Researcher: The target is a coiled-coil protein of phage origin, with this sequence: MIAELTAAMTAIRETAQIAKLMNEAKTQAEVNAAIGELNSKLASIQHECVSLVELVSTYQEINASLKAKIAEFENFEAQTEGYILNQLESGTFVYSKEVTVNGGSIIMHLCPKCFGQKIVSILQPFPVREYEFFHKSRCLYCENQFLMNKNPDYVSPPSIEELARKLNGNL

The starting nanobody, numbered sequentially along its chain, is: EVQLVESGGGLVQAGGSLGLSCSASGLTVSTNTMGWYRQAPGKQREFVARIGRRGRIDYADTVKGRFTISRDNAKNTVYLQMNSLKPEDTAVYYCSSYQSQWFFYWGQGTLVTVSS

Folding the sequences together gives this model.
């Protein structure tokens, strides 16, 4: 930026000196030489201005891109405020936040993989199944599944033999 | 309106015992998973004990063998018997009712202080 501006300002000062030489010219040859030099300096100034416009355009694009990245980071920081890394009973690490609502609280978990990529994705629970030792949740963004805390209603599944006896006993 | 009220907290010497109670109203202890959590100053609330509606009992590793969770369905009350108490057990103890993996009711808490 400064170098290109300095070059343009220098070319402008040099062009002003050519105007003085034209006023002092006493022959047609001197006038023609000054005109030639003026045209050369004007072409140089135009070239520097084009380069400066291109540079400013480039910095404007970079500035817009950086502002967008800053906004994304600030949004991520805002959305993740209050989430704390913890280890669930399954051994899974997640980011968790408790939100108080009407005498109770909601516990929300973020996908740890997406969190590392600055993506906020709240884990979604699978339906509770009585034969599953742990609750399960999934990330809708990356589609990974996670074992959560123990299912307090867990019941050991019947053996194939036990299930067969129960079905036959109902007949 | 669901309400959980803890009682039985206090000051106790290391190696001593203390029994906590949680009286429930607005929900039935026998048909809900009930639990105890604790929070020491400057730390996250941590799991202590849980009793499922079908009788499954889980303890945190740090209290297993020392603490016992139980319930009295007739009194609609959950208990936590704490034995062999350590200074590390000093915390506010909260009764909880587990409605789903995402939603809990909490009591106001009862302070337990274990002096060395």
């Amino acid at each position: 930026m400064i170098a290109e501006l300095t070059a343009a300002m220098t070319a402008i000062r040099e062009t002003a000196q050519i105007a003085k030489l034209m006023n002092e010219a006493k022959t047609q040859a001197e006038v023609n030489a000054a005109i030639g030099e003026l045209n050369s300096k004007l072409a140089s100034i135009q070239h520097e201005c084009v380069s400066l416009v291109e540079l400013v355009s480039t910095y404007q694009e970079i500035n817009a891109s950086l502002k967008a990245k800053i906004a994304e980071f600030e949004n991520f920081e805002a959305q993740t405020e209050g989430y704390i890394l913890n280890q669930l009973e399954s051994g899974t690490f997640v980011y968790s936040k408790e939100v108080t609502v009407n005498g109770g609280s909601i516990i929300m978990h973020l996908c740890p993989k997406c969190f590392g990529q600055k993506i906020v994705s709240i884990l979604q629970p699978f339906p509770v199944r009585e034969y599953e030792f742990f609750h399960k949740s999934r990330c809708l963004y990356c589609e990974n599944q996670f074992l959560m805390n123990k299912n307090p209603d867990y019941v050991s599944p019947p053996s194939i033999e036990e299930l067969a006896r129960k079905l036959n006993g109902n007949l | 309106e669901v309400q959980l009220v803890e009682s039985g907290g206090g000051l106790v010497q290391a190696g001593g015992s203390l029994g906590l109670s949680c009286s429930a109203s607005g929900l039935t202890v026998s048909t809900n998973t009930m639990g105890w959590y604790r929070q020491a100053p400057g730390k996250q609330r941590e799991f202590v004990a849980r009793i499922g509606r079908r009788g499954r009992i889980d303890y945190a590793d740090t209290v297993k063998g020392r603490f016992t969770i139980s319930r009295d369905n007739a009194k609609n009350t959950v208990y936590l018997q704490m034995n062999s108490l350590k200074p590390e057990d000093t915390a506010v103890y909260y009764c909880s009712s587990y409605q789903s993996q995402w939603f809990f009711y909490w009591g106001q808490g009862t302070l337990v202080t274990v002096s060395s």

Modeller: Every structure and outcome here is a computed prediction, and no affinity has been measured.

Researcher: What happens with Q101K, in the nanobody's CDR3?

Modeller: It scores far below the starting design, which remains the incumbent. Gln101 rests against the target's His135, whereas with lysine the complex cannot be placed reliably. A longer, positively charged side chain may fit poorly where a neutral amide sat, but there are no dependable new contacts to confirm that.

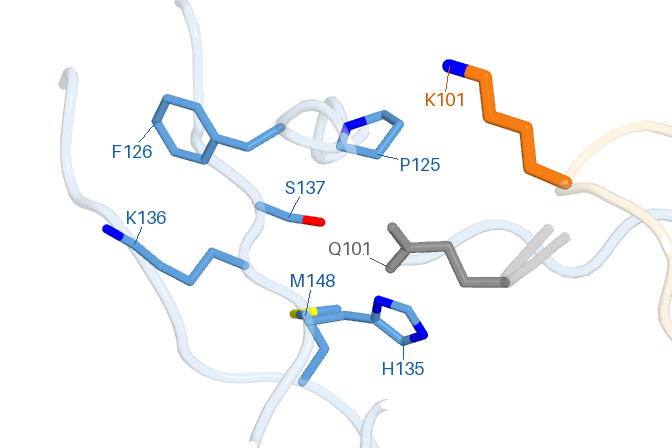
Q101K, with the variant laid onto the earlier pose near Pro125, Phe126 and His135, shows the old side chain in gray, the new one in orange and target residues in blue. These views use one predicted model apiece and draw its polar contacts as dashes; the text goes by what most predictions agree on, which may be fewer bonds.

Researcher: How does R53P, in CDR2, compare?

Modeller: This candidate comes out behind in the prediction and is set aside. Arg53 lies against the target's Asp153 and forms a salt bridge with it. Proline cannot supply that charge, and it also restricts the backbone and lacks an amide hydrogen. Any of these could matter, as the variant's pose is too uncertain to interpret.

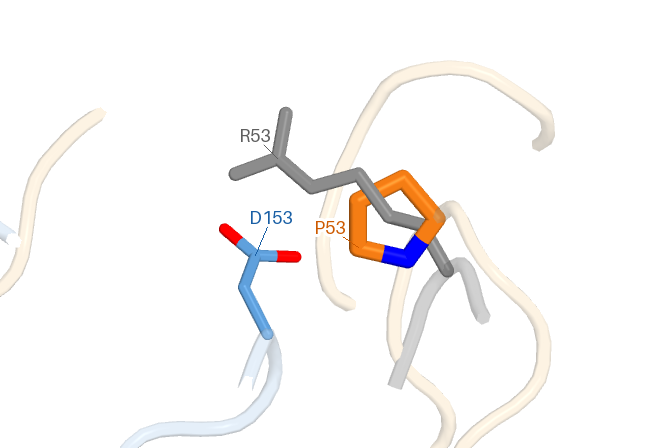
R53P is shown beside the target's Asp153.

Researcher: What about R56N, further along CDR2?

Modeller: It scores level with the incumbent, so Arg56 stays. The arginine touches the target's Phe133, Lys150, Pro152 and Tyr154 and hydrogen-bonds to the backbone of Asn151, but it also brings its positive charge near Lys150. Asparagine makes just a hydrogen bond to the backbone of Pro152. Relief from repulsion may offset the lost packing.

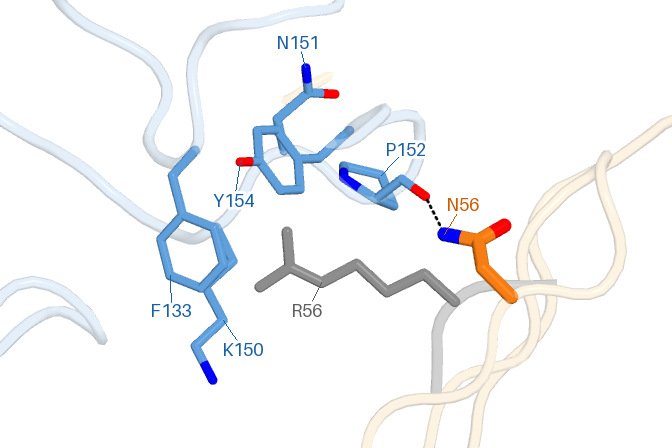
R56N is shown with the target's Phe133, Lys150, Asn151, Pro152 and Tyr154.

Researcher: And W102L together with F104T, both in CDR3?

Modeller: The pair is predicted to stabilize the complex, and this candidate becomes the incumbent. Nanobody positions 102 and 104 form backbone-to-backbone hydrogen bonds with the target's Ile107 and Ser105, respectively, and these survive. Leu102 still leans on the target's Pro125 but gives up the tryptophan's contact with Gln124, while Thr104 loses the phenylalanine's contact with Ile107.

Since packing is lost, the contacts alone don't explain the gain. Smaller side chains may let CDR3 settle more easily along the target's strand, and threonine suits an extended backbone, but neither replacement can be credited individually.

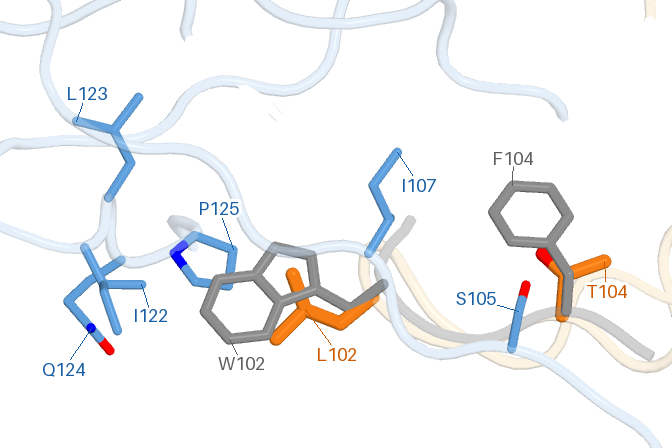
W102L and F104T are shown with the target's Ser105, Ile107, Gln124 and Pro125.

Researcher: What does R56L do on that background?

Modeller: It is expected to enhance affinity, and Leu56 is carried forward. In the design it displaces, Arg56 touches the target's Phe133 and Tyr154 and hydrogen-bonds to the Asn151 backbone. Leucine instead sits against Pro152. Nearby, the nanobody's Arg53 gains packing and a backbone hydrogen bond with the target's Asp153.

My inference is that a compact hydrophobic group suits this loop's proline and lets CDR2 seat better. Removing the charge may not be enough, given that asparagine brings no gain in the earlier background.

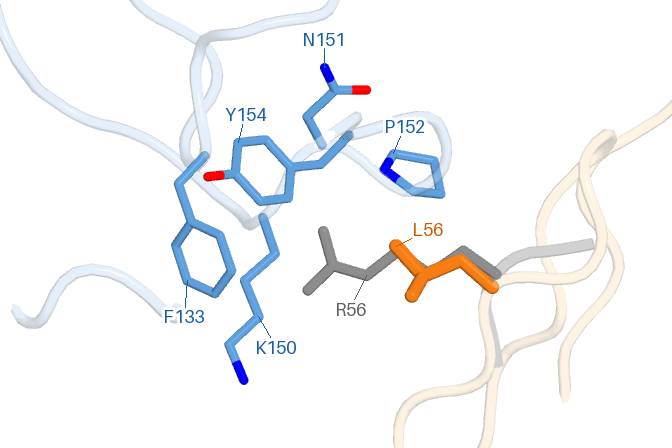
R56L is shown among the target's Phe133, Lys150, Asn151, Pro152 and Tyr154.

Researcher: How does R50T in CDR2 fare when combined with L102F in CDR3?

Modeller: That candidate is predicted to bind more weakly than the incumbent, and neither replacement is kept. Arg50 forms a salt bridge with the target's Glu89, while threonine makes no lasting contact. Phe102 preserves the backbone bond to the target's Ile107 and the contact with Pro125, and also reaches His109 and Leu123. Meanwhile, the hydrogen bond from the nanobody's Gln101 shifts from the backbone of the target's Phe126 to that of Lys136.

The missing salt bridge could be responsible, as could a bulkier residue nudging CDR3. This pairing cannot separate the two.

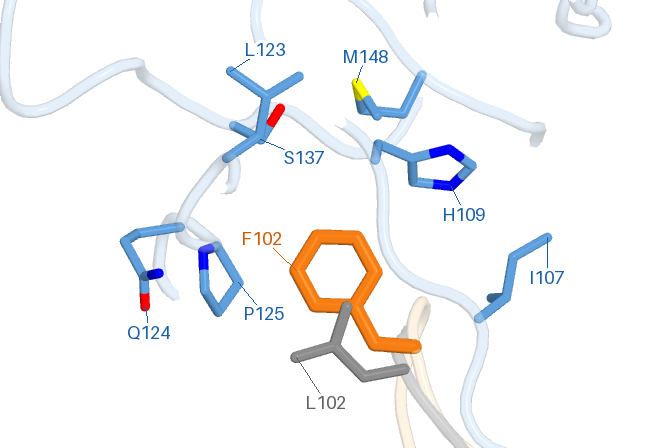
L102F is shown with the target's Ile107, His109, Leu123 and Pro125.

Researcher: What is the outcome of Q101N, in CDR3?

Modeller: It scores below the incumbent, so glutamine stays. By now Gln101 nestles against the target's Pro125 and His135 and hydrogen-bonds to the Phe126 backbone. Asparagine has the same amide on a side chain one carbon shorter, and it holds none of these contacts. Taken with the lysine result, this suggests that the site needs both glutamine's reach and its neutral polar tip.

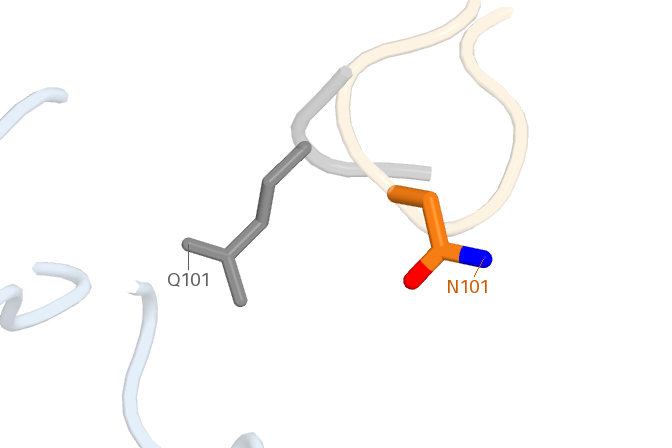
Q101N is shown with the old binder laid onto the new pose and no target residue close enough to be drawn.

Researcher: And R53K, in CDR2?

Modeller: Predicted binding is essentially unchanged, and the incumbent keeps Arg53. Lysine retains the salt bridge and backbone hydrogen bond with the target's Asp153, losing only the arginine's packing against it. Set beside the proline result, that suggests a flexible, positively charged residue serves here, with no special need for arginine.

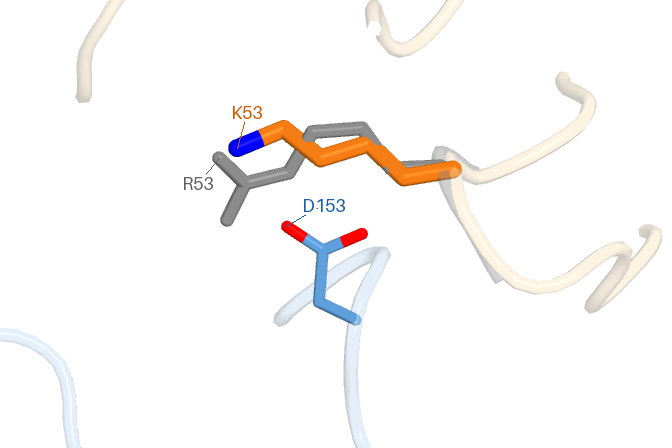
R53K is shown next to the target's Asp153.

Researcher: What about F103L with Y105N, both in CDR3?

Modeller: Together they are predicted to destabilize the complex, so both are dropped. Phe103 covers the target's Val101, Gly104, Ser105 and Ile106, whereas leucine only grazes Val101, Ser105 and Ile106. The nanobody's Tyr105 merely brushes the target's Asn102, Gly103 and Gly104, and asparagine is similarly marginal at the glycines. The nanobody's Gln101 picks up a contact with the target's Val128.

The clearest loss is the broad aromatic face at nanobody position 103, which seems suited to this partly hydrophobic stretch of strand. That remains an inference, because the replacements come together.

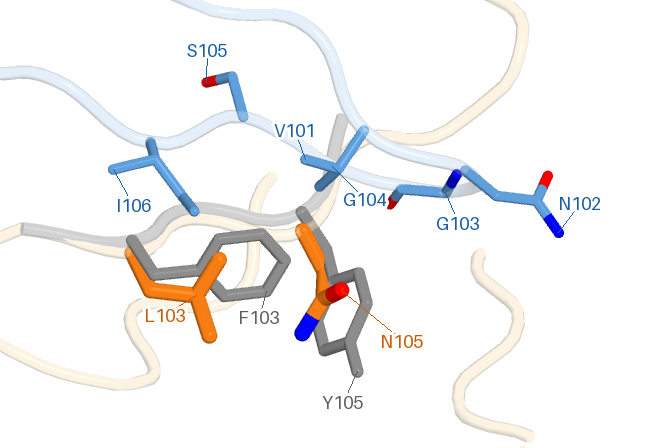
F103L and Y105N are shown along the target's Val101 to Ile106.

Researcher: Does T28S, in CDR1, make a difference?

Modeller: It comes out even in the prediction and is not adopted. Neither threonine nor serine stays in contact with the target, so removing a methyl group here has little to act on.

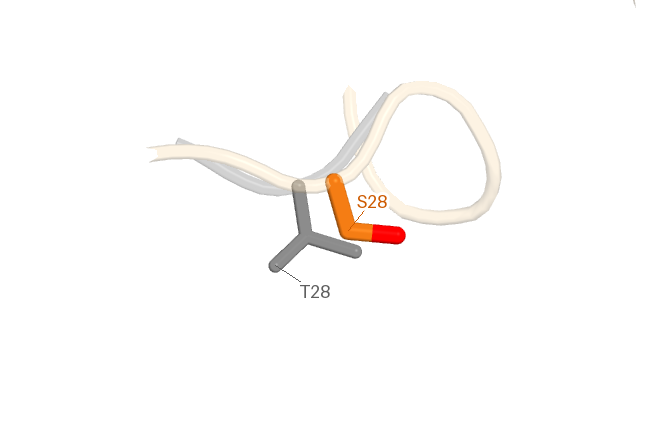
T28S is shown with no target residue near enough to be drawn.

Researcher: How does L56D, in CDR2, turn out?

Modeller: It is expected to reduce affinity, so Leu56 remains. Leucine's packing against the target's Pro152 gives way to a glancing contact between aspartate and Tyr154. The nanobody's Thr33 gains a hydrogen bond to the target's Asp153, but its Arg53 loses the backbone hydrogen bond to that residue. The salt bridges from its Arg50 and Asp58, to the target's Glu89 and Lys150 respectively, also disappear.

An acid might look attractive with Lys150 nearby, yet it forms no salt bridge there. A short, charged side chain seems to suit this surface poorly and to unsettle the rest of CDR2.

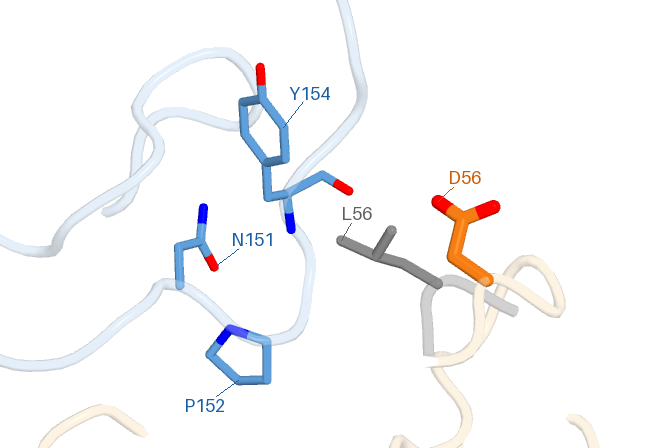
L56D is shown with the target's Asn151, Pro152 and Tyr154.

Researcher: What happens with Y98Q, in CDR3?

Modeller: This candidate comes out ahead in the prediction and takes over as the incumbent. Tyr98 hydrogen-bonds to the target's His135 and rests on Pro152, while glutamine has no persistent contact with the target. Elsewhere, the nanobody's Gln101 gains packing against the target's Val128.

The contacts don't readily account for this. Removing the ring may give CDR3 room to settle, but the Val128 contact also appears with F103L and Y105N, so it is no guarantee of improvement.

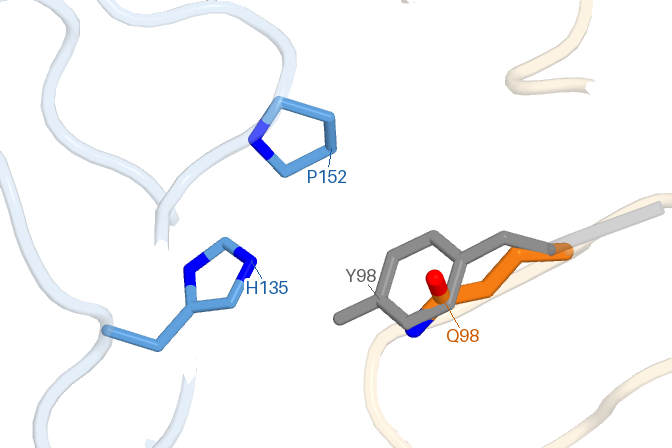
Y98Q is shown with the target's His135 and Pro152.

Researcher: And R54Y, in CDR2?

Modeller: It scores about the same as the incumbent, which keeps its arginine. Arg54 forms a salt bridge with the target's Glu130, hydrogen-bonds to the Asp153 backbone and touches Val155. Tyrosine gives up the polar interactions and lies against Asp153 and Val155. The salt bridge thus appears dispensable, perhaps because an exposed ion pair gains little over interacting with water.

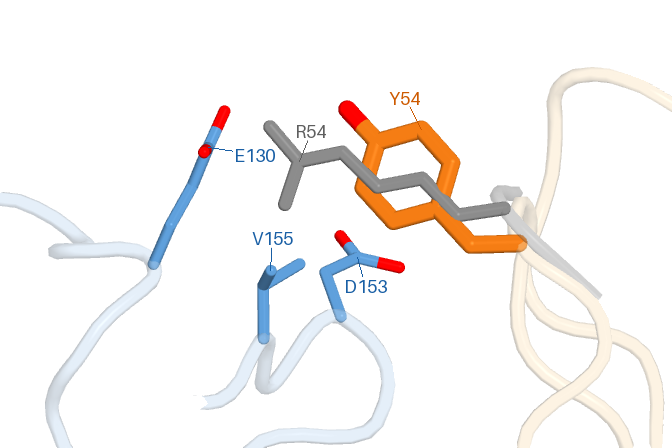
R54Y is shown with the target's Glu130, Asp153 and Val155.

Researcher: What does T28S do now that Gln98 is in place?

Modeller: Again the prediction hardly moves, and Thr28 stays. Both side chains still lack any sustained contact with the target, so this CDR1 position remains peripheral.

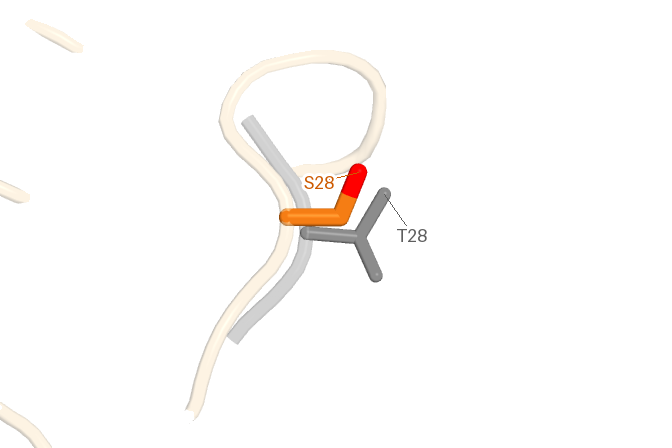
T28S is shown in this background, with no target residue within drawing range.

Researcher: How about S30G, also in CDR1?

Modeller: It ties with the incumbent in the prediction and is not carried forward. Neither Ser30 nor glycine engages the target consistently, and any flexibility that glycine adds has no evident effect.

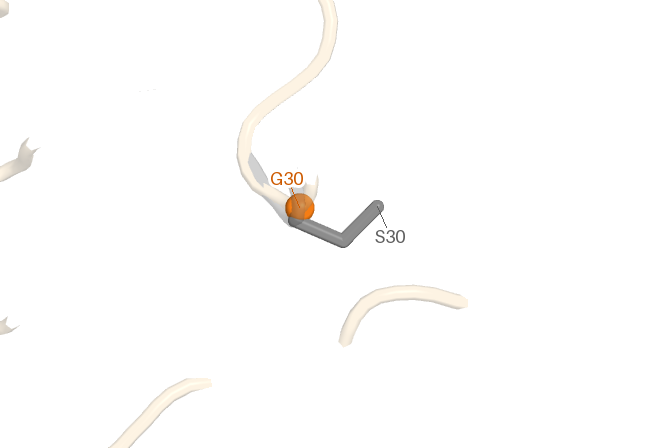
S30G is shown without target residues, as none lies close enough.

Researcher: What comes of R54N, in CDR2?

Modeller: Expected affinity is much the same, so the incumbent stands. Asparagine touches only the target's Asp153, giving up the arginine's salt bridge to Glu130, its hydrogen bond to the Asp153 backbone and its contact with Val155. The nanobody's Arg50 gains a contact with the target's Pro152, while its Gln101 loses one with Pro125. With arginine, tyrosine and asparagine all comparable, this position appears tolerant.

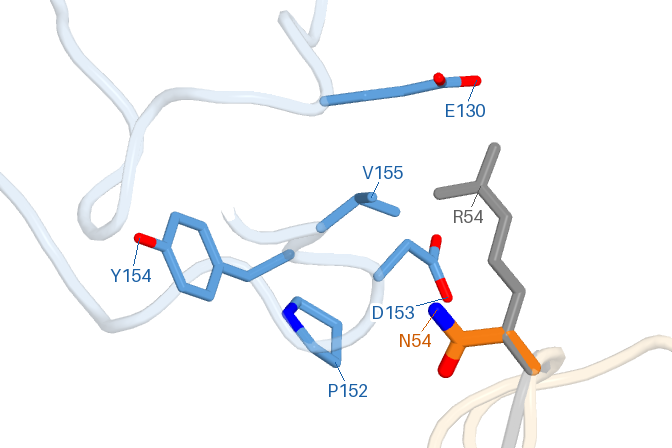
R54N is shown with the target's Glu130, Asp153 and Val155.

Researcher: And Y105F, in CDR3?

Modeller: It scores neither above nor below the incumbent to any clear degree, and Tyr105 is retained. The tyrosine skims the target's Asn102, Gly103 and Gly104, while phenylalanine settles against Gly103. The nanobody's Arg50 also gains a contact with the target's Pro152. The hydroxyl evidently adds little in the model.

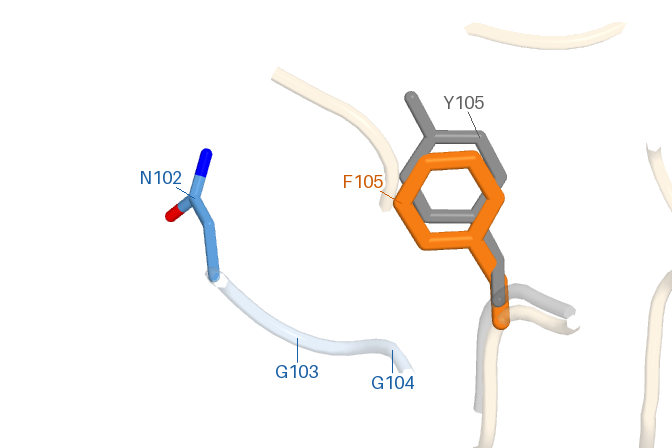
Y105F is shown with the target's Asn102, Gly103 and Gly104.

Researcher: Which design is best overall?

Modeller: The one carrying R56L, Y98Q, W102L and F104T. It scores far above the starting nanobody, although its predicted interface is only moderately confident. Its sequence is: EVQLVESGGGLVQAGGSLGLSCSASGLTVSTNTMGWYRQAPGKQREFVARIGRRGLIDYADTVKGRFTISRDNAKNTVYLQMNSLKPEDTAVYYCSSQQSQLFTYWGQGTLVTVSS

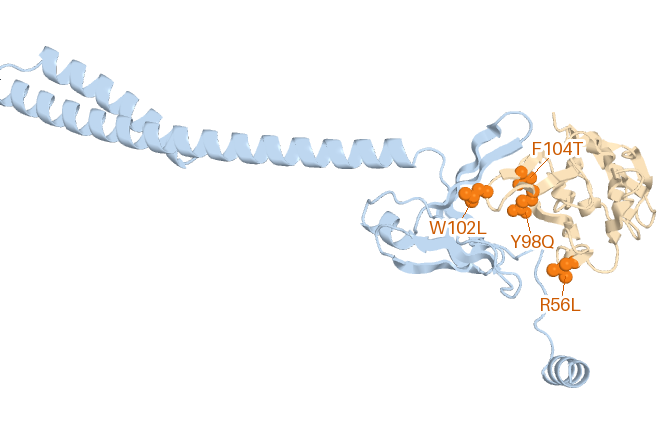
The whole final complex is shown with the target in pale blue, the nanobody in pale orange and the side chains that differ from the start as orange spheres.

Researcher: What does this target want from a binder?

Modeller: The predictions favor a CDR3 that runs along the target's strand, with Leu102 and Thr104 bonding through their backbones to the target's Ile107 and Ser105. That smaller pair is preferred to the original aromatics. Between them, Phe103 covers the target's Val101 and Ile106, and is probably worth keeping. Gln101 supplies a neutral amide long enough to reach the target's Phe126 backbone, and glutamine is favored over tyrosine at nanobody position 98. The framework's Arg45 and Trp106 also contact the target, but their importance is untested.

In CDR2, the predictions favor a positive residue at 53 facing the target's Asp153, and a compact hydrophobic one at 56 beside its Pro152 and Tyr154. Arg50 and Asp58 complement the target's Glu89 and Lys150, though neither is tested alone. Nanobody positions 28, 30 and 54 tolerate the replacements tried, and 105 accepts phenylalanine.

In the nanobody, the predictions argue against lysine or asparagine at 101, proline at 53, aspartate at 56, and the combinations R50T with L102F and F103L with Y105N. They favor well-fitted side chains over ones that simply touch more of the target.